Scientist: What is the target, and where does the binder sit on it?

Colleague: It is a phage tail assembly chaperone from Nitrosomonadaceae. The site is mostly helical, with hydrophobic side chains among charged ones and some adjoining loops. The binder is a 92-residue minibinder. All structures and binding outcomes here are computed, not measured.

Scientist: The target sequence is: MTQPKLKITPNPTFQGEVPIGGHGEAEPLVLQITFRHMGKKAARAWLVGMEGSERPAADTLLEIVSGVQDESGVEIPASAAVFEELMDNYPQPFADIVTAWSDFLTGARQKN

The starting binder is: MLREEYLRLVDKLERVLEAAYRRHGRPLPEILARIFRRIRRRPGRGPRDLAAARVLIRNAYREEDGEGDPEAFQELMGILRELFVADWELRQ

Co-folded model of the target and the binder:
Amino acid sequence: MTQPKLKITPNPTFQGEVPIGGHGEAEPLVLQITFRHMGKKAARAWLVGMEGSERPAADTLLEIVSGVQDESGVEIPASAAVFEELMDNYPQPFADIVTAWSDFLTGARQKN
Amino acid sequence: MLREEYLRLVDKLERVLEAAYRRHGRPLPEILARIFRRIRRRPGRGPRDLAAARVLIRNAYREEDGEGDPEAFQELMGILRELFVADWELRQ
């Protein structure tokens, strides 16, 4: 199979910093997250499909996140367990991650 | 009274958002209306719906290309921040 010579599709992933808001904490937890790219039409459909969904929130995040850096700066694969722990310990990590992804896709937030 | 505070925040968010849309001669989009009905019915179960609402509101504000109401937008984001905490506390 030969890859196309003209590439108008962006890279399949991109990285960015995501501050995770804490409850009563002075400083947020800041995560370096590797996101999956989506075109504008697909991203809107994904957001609309999230409305009223019965899918677990952690599984929903795996659709747009492929990796997270640990404290040592080493990329580890995203997992439901990581997201479940985040959602147990912080008020809004799901929303913070989805909002950041959307902002990066629209250019409202600077990618790494 | 965690449930009462949650419901107060939902009502406030909807009222402020409806006023913002009304100033532009538009009704509240149906997807947001559905979200408000659902999160009012199921307190503490809202992370996907609340995240969807935040992103939809943020994207709509940005699409107004400087013609939006920044004061109303900041108020909406503040209400949502409180609502995320209230929703999370209902599950603790």

The first round makes p.Arg34Lys in the binder's helix 2. Where does it land relative to the starting design?

Colleague: Far below it in predicted binding. Binder Arg34 rests against target Glu51 and forms a salt bridge with it. Lysine keeps the contact but loses the bridge, suggesting that positive charge alone cannot replace arginine's reach and geometry.

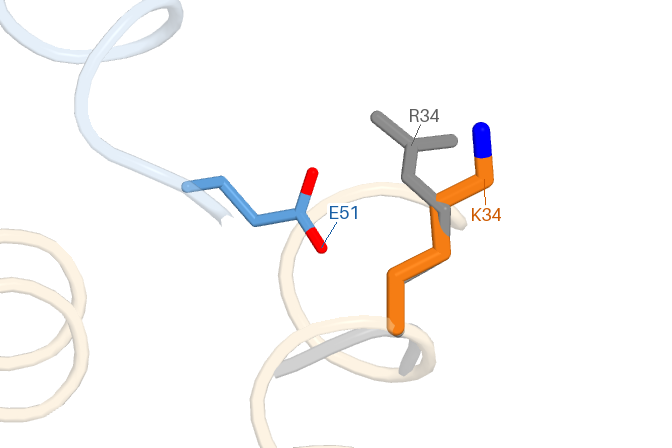
The p.Arg34Lys mutation beside target Glu51, with the old side chain gray, the new one orange and the target blue. The close-ups each come from a single predicted structure, whose polar contacts are dashed; only those that persist from model to model count as bonds in the text.

Scientist: Is p.Glu64Ile, in helix 3, worse at binding than the running best?

Colleague: Yes, it is predicted to be far worse. Neither side chain has a steady target contact, so there is no direct explanation. Elsewhere, binder Ile31 and Arg34 stop packing against target Glu51, and binder Arg54 loses its hydrogen bond to target Thr99.

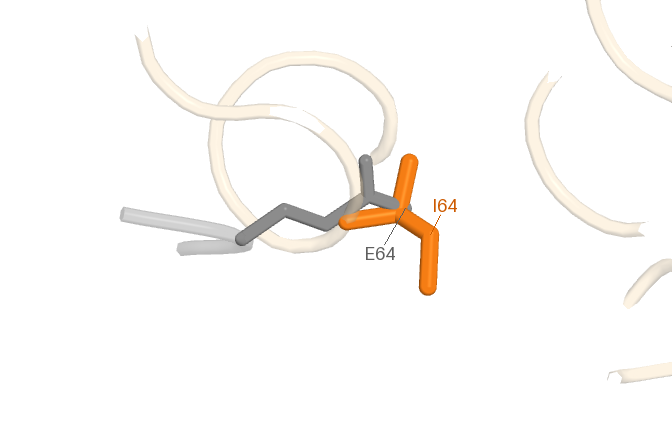
The p.Glu64Ile mutation, with no target residue near enough to draw.

Scientist: Compare p.Arg54Ser, also in helix 3, with the running best. Which binds more tightly?

Colleague: The running best, by a wide predicted margin. Binder Arg54 forms a salt bridge with target Asp96 and hydrogen bonds to target Thr99 and the Ala95 backbone. Serine only grazes Thr99 and is probably too short to reach these partners properly.

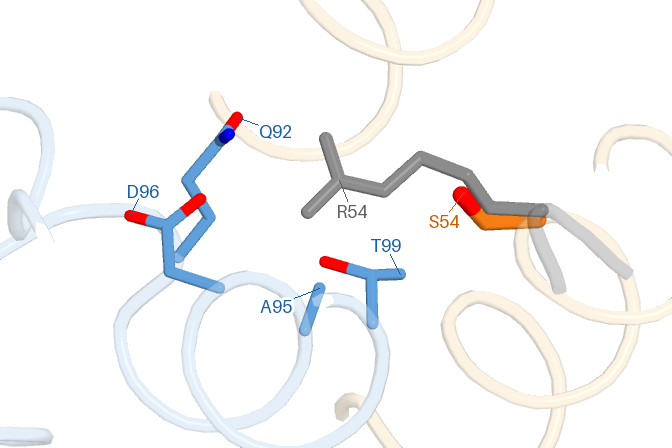
The p.Arg54Ser mutation with target Ala95, Asp96 and Thr99.

Scientist: Is p.Arg48Gln, early in helix 3, an upgrade?

Colleague: Yes, a predicted upgrade, and it becomes the running best. Glutamine keeps arginine's contacts with target Phe94 and the Arg55 backbone, but trades target Met50 and Ser53 for Ala57 and Thr60, hydrogen bonding to the latter. A smaller, neutral amide may fit this partly hydrophobic spot better. Binder Arg45 also gains a salt bridge to target Glu54.

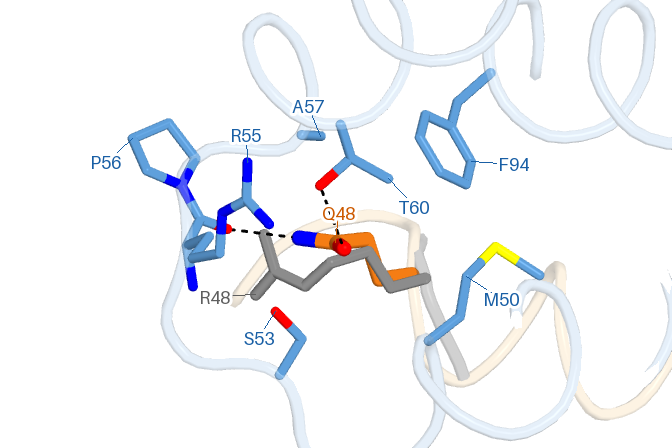
The p.Arg48Gln mutation with target Met50, Ser53, Arg55, Ala57, Thr60 and Phe94.

Scientist: Where does p.Trp88Ile, in helix 4, land relative to the running best?

Colleague: Far below it, by prediction. Binder Trp88 lies across target His23 and the stretch from Asp88 to Pro91, hydrogen bonding to the nearby target backbone. Isoleucine touches only Pro91, presumably because it lacks the broad ring, and its side chain cannot donate a hydrogen bond.

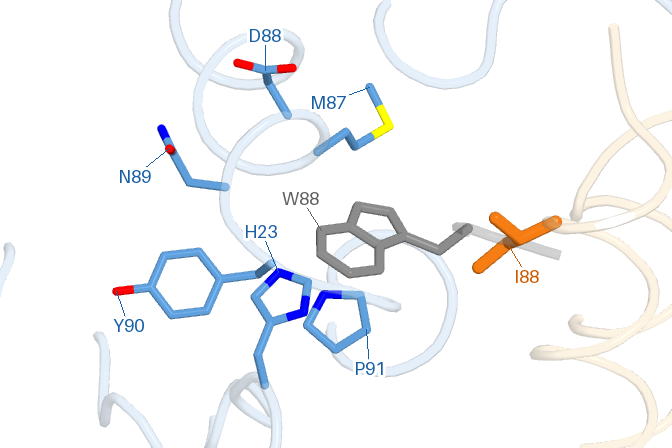
The p.Trp88Ile mutation with target His23 and Met87 through Pro91.

Scientist: Is the pair of loop mutations p.Arg26Tyr and p.Arg91Ala worse than the running best?

Colleague: Yes, modelled binding is worse. Binder position 26 has no stable target contact either way, while alanine removes binder Arg91's faint touch on target Met87 and Pro91. The bridge from binder Arg45 to target Glu54 also disappears. Neither mutation can be blamed alone.

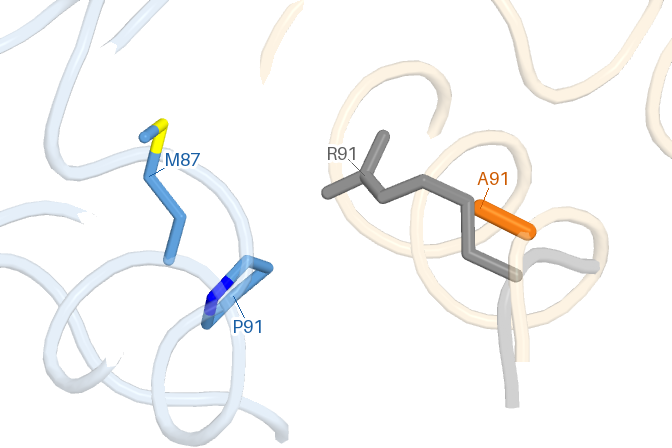
The p.Arg91Ala mutation with target Met87 and Pro91.

Scientist: Which binds more tightly, p.Phe84Val in helix 4 or the running best?

Colleague: The running best is expected to, by a lot. Binder Phe84 covers target Gln92 and Ala95, whereas valine reaches only Gln92. Neighbouring binder Val85 also loses target Pro91, so the smaller side chain seems to loosen this patch.

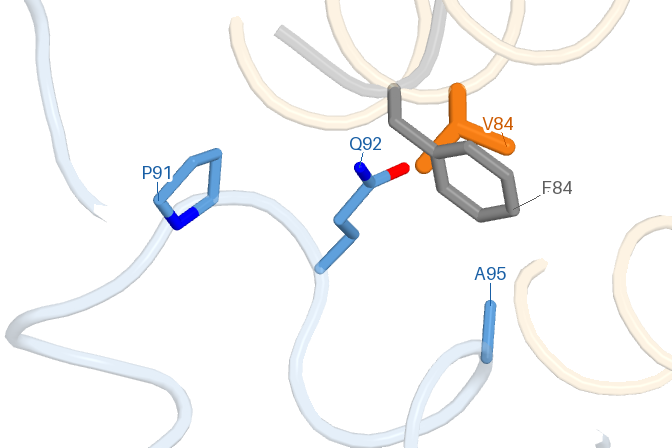
The p.Phe84Val mutation with target Pro91, Gln92 and Ala95.

Scientist: Is p.Asn59Gln, in helix 3, an upgrade?

Colleague: Yes, it is a computed upgrade and is carried forward. Binder Asn59 only brushes target Ser102, while glutamine hydrogen bonds to target Ser102 and Arg44. The extra methylene probably brings the same amide within reach.

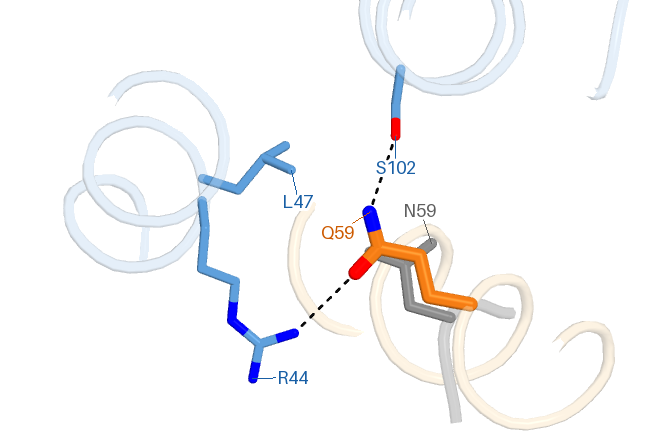
The p.Asn59Gln mutation with target Arg44, Leu47 and Ser102.

Scientist: Where does p.Arg34Leu, in helix 2, land?

Colleague: Far below the running best in the predictions. Leucine loses both the packing and the salt bridge with target Glu51. Together with the lysine result, this points to the value of arginine's pairing with that carboxylate.

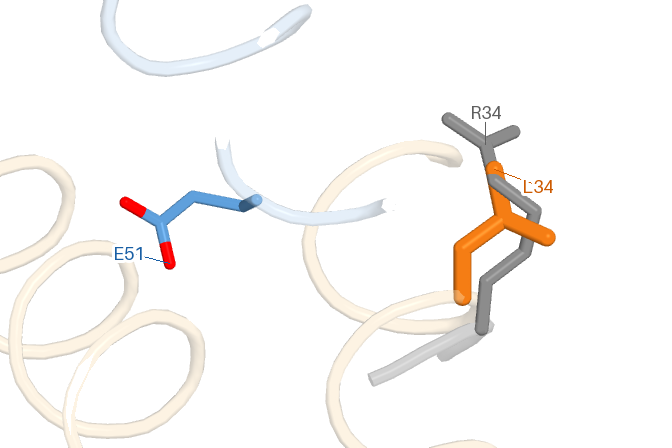
The p.Arg34Leu mutation with target Glu51.

Scientist: Is p.Leu56Ile in helix 3, combined with p.Trp88Lys in helix 4, worse than the running best?

Colleague: Yes, far worse as modelled. Binder position 56 merely shifts a glancing contact from target Arg44 to Leu47. Binder Lys88 still hydrogen bonds to the target backbone but loses tryptophan's packing from Asp88 to Pro91. That suggests hydrogen bonds alone are insufficient, although the paired mutation clouds the inference.

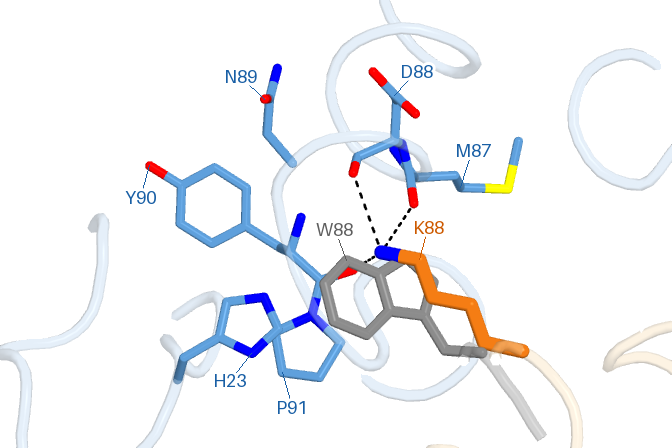
The p.Trp88Lys mutation with target His23 and Met87 through Pro91.

Scientist: Compare p.Arg38Leu in helix 2 plus p.Pro47Ile in helix 3 with the running best. Which binds more tightly?

Colleague: The variant is predicted to, and both mutations are kept. Binder Leu38 stays against target Glu51 but gives up arginine's salt bridge and its contact with target Gly52. Binder Ile47 keeps target Phe94 and loses Ala57. Meanwhile, binder Gln48 gains target Met50, and binder Val55 gains target Ser102. Helix 3 may settle better, but the credit cannot be divided.

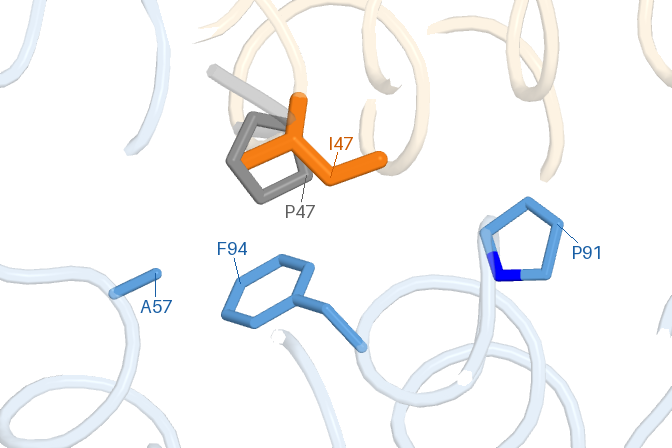
The p.Pro47Ile mutation with target Ala57, Pro91 and Phe94.

Scientist: Is p.Phe84Trp, in helix 4, an upgrade?

Colleague: No, a large predicted downgrade. Tryptophan still covers target Gln92 and Ala95, but binder Val85 loses target Pro91, and binder Trp88 loses target Met87 and Asp88. The larger ring may displace its neighbours. Given the valine result, this position appears sensitive to size in both directions.

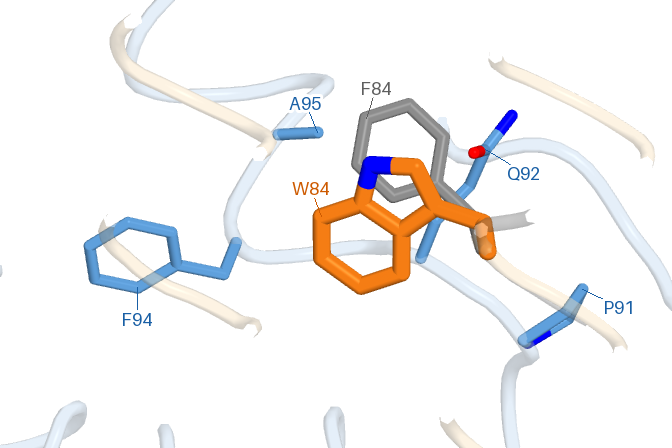
The p.Phe84Trp mutation with target Pro91, Gln92, Phe94 and Ala95.

Scientist: Where does p.Arg81Gln, also in helix 4, land?

Colleague: On par in predicted binding, so the running best stays. Arginine's slight contact with target Gln92 becomes a hydrogen bond. That need not be a net gain, since polar groups give up bonds to water when they pair.

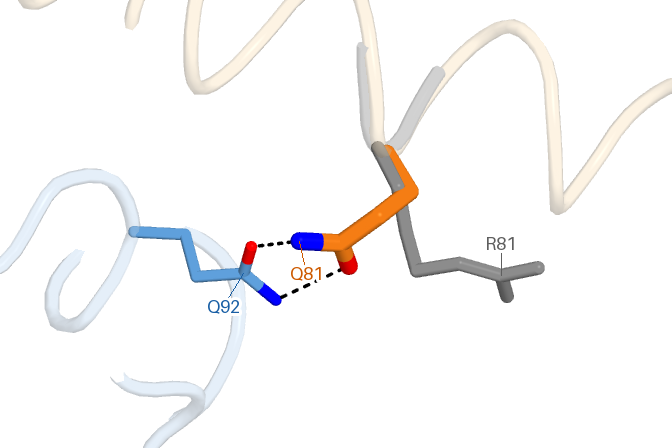
The p.Arg81Gln mutation with target Gln92.

Scientist: Is p.Gln48His, in helix 3, worse than the running best?

Colleague: No, they are computed to be comparable, and glutamine stays. Histidine keeps the packing and the hydrogen bond to target Thr60, adds contact with target Ser53, and loses the bond to the target's Arg55 backbone. It seems to fill much the same role.

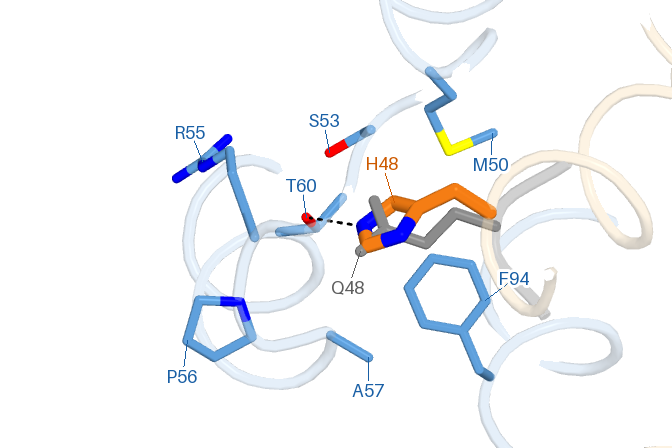
The p.Gln48His mutation with target Met50, Ser53, Arg55, Ala57, Thr60 and Phe94.

Scientist: Which binds more tightly, the running best or p.Arg58Asn in helix 3 with p.Trp88Ile in helix 4?

Colleague: The predictions strongly favor the running best. Binder Arg58 lies on target Thr99 and forms a salt bridge with target Asp103, while asparagine offers only a hydrogen bond to Asp103. Binder Ile88 hardly reaches target Pro91. That mutation was already very costly alone, so asparagine's share is unclear.

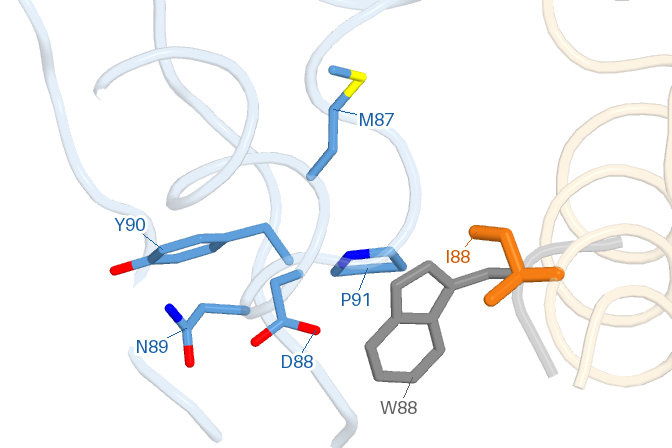
The p.Trp88Ile mutation with target Met87 through Pro91.

Scientist: Is p.Arg42Lys in a loop, with p.Arg62Glu in helix 3, an upgrade?

Colleague: No, it is a predicted sideways move and is not kept. Binder position 42 loses its salt bridge to target Glu54, and position 62 loses its bridge to target Asp103 and its contact with Ala108. These links look dispensable, perhaps because binder Arg45 and Arg58 pair with the same acids.

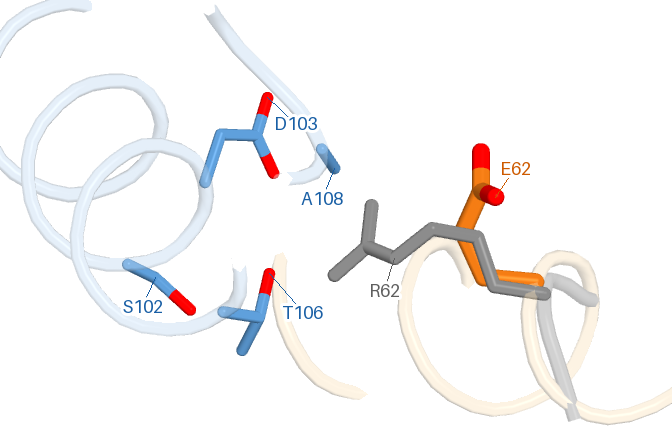
The p.Arg62Glu mutation with target Ser102, Asp103, Thr106 and Ala108.

Scientist: Where does p.Arg54Asn, in helix 3, land?

Colleague: Level with the running best as modelled, so arginine remains. Asparagine loses the salt bridge to target Asp96 but keeps the hydrogen bond to target Thr99. Serine kept neither, which hints that reaching Thr99 matters more, though that round used an earlier design.

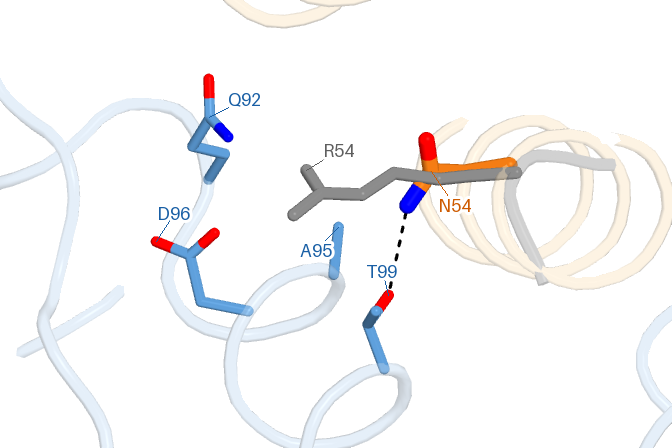
The p.Arg54Asn mutation with target Ala95, Asp96 and Thr99.

Scientist: Is p.Asp49Ala with p.Arg58Glu, both in helix 3, worse than the running best?

Colleague: Yes, it is expected to bind worse. Binder position 49 exchanges a hydrogen bond to the target's Gly52 backbone for contact with Glu51. Binder Glu58 puts a negative charge beside target Asp103, where there was a salt bridge. Repulsion is plausible, but either mutation could contribute.

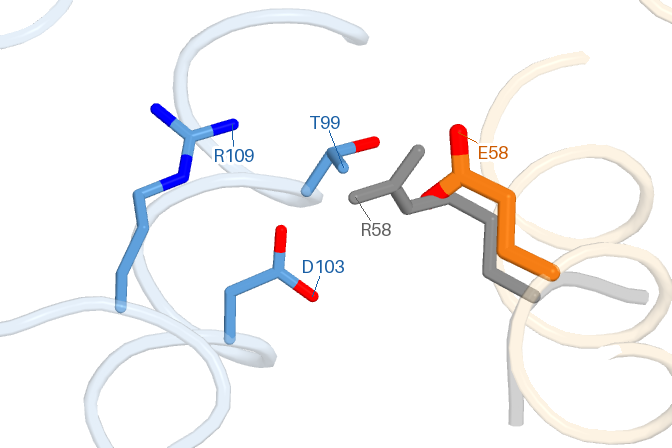
The p.Arg58Glu mutation with target Thr99, Asp103 and Arg109.

Scientist: Compare p.Arg34Phe in helix 2 plus p.Leu56Glu in helix 3 with the running best. Which binds more tightly?

Colleague: The running best, by a large computed margin. The variant cannot be placed reliably on the target, so its contacts are unknown. Phenylalanine cannot replace binder Arg34's salt bridge to target Glu51, and glutamate brings charge to where binder Leu56 meets hydrophobic target Leu47. Either might be responsible.

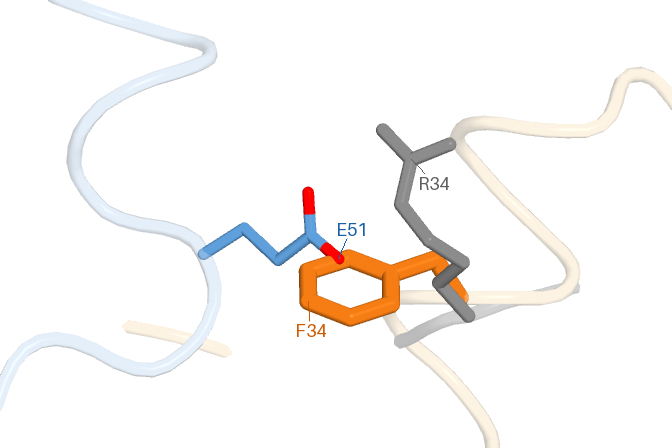
The p.Arg34Phe mutation, laid onto the earlier design's pose, with target Glu51.

Scientist: Which design is best overall?

Colleague: The one carrying p.Arg38Leu, p.Pro47Ile, p.Arg48Gln and p.Asn59Gln. It is predicted to bind far better than the start, with a confidently modelled interface. Its sequence is: MLREEYLRLVDKLERVLEAAYRRHGRPLPEILARIFRLIRRRPGRGIQDLAAARVLIRQAYREEDGEGDPEAFQELMGILRELFVADWELRQ

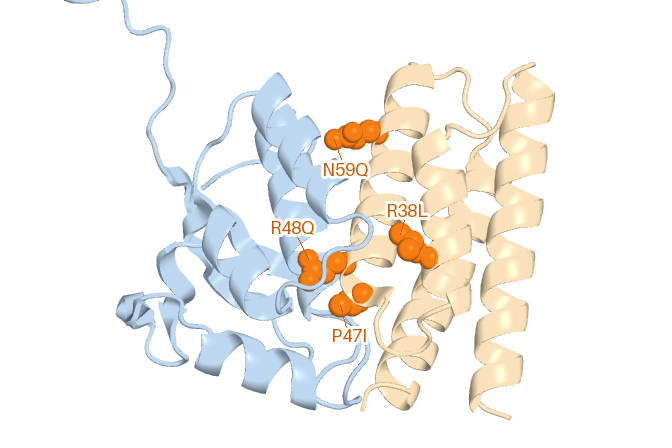
The final complex, with the target pale blue, the binder pale orange and side chains that differ from the start as orange spheres.

Scientist: So what does this target want from a binder?

Colleague: The predictions favor arginine at binder position 34 to pair with target Glu51, phenylalanine at 84 against target Gln92 and Ala95, and tryptophan at 88 across target Asp88 to Pro91.

Along helix 3, they favor polar side chains of suitable reach: glutamine or histidine at 48 for target Thr60, arginine or asparagine at 54 for target Thr99, and glutamine at 59 for target Ser102. Hydrophobic binder Leu38 and Ile47 are favored as a pair, and arginine at 58 seems to suit target Asp103, though that evidence also comes from paired mutations.

They argue against replacing binder Arg34, resizing Phe84, removing the Trp88 ring and, less certainly, placing acids beside target Asp103 or Leu47. Salt bridges are best judged individually, since the one from binder position 34 appears important, while those from 38, 42, 54 and 62 appear expendable.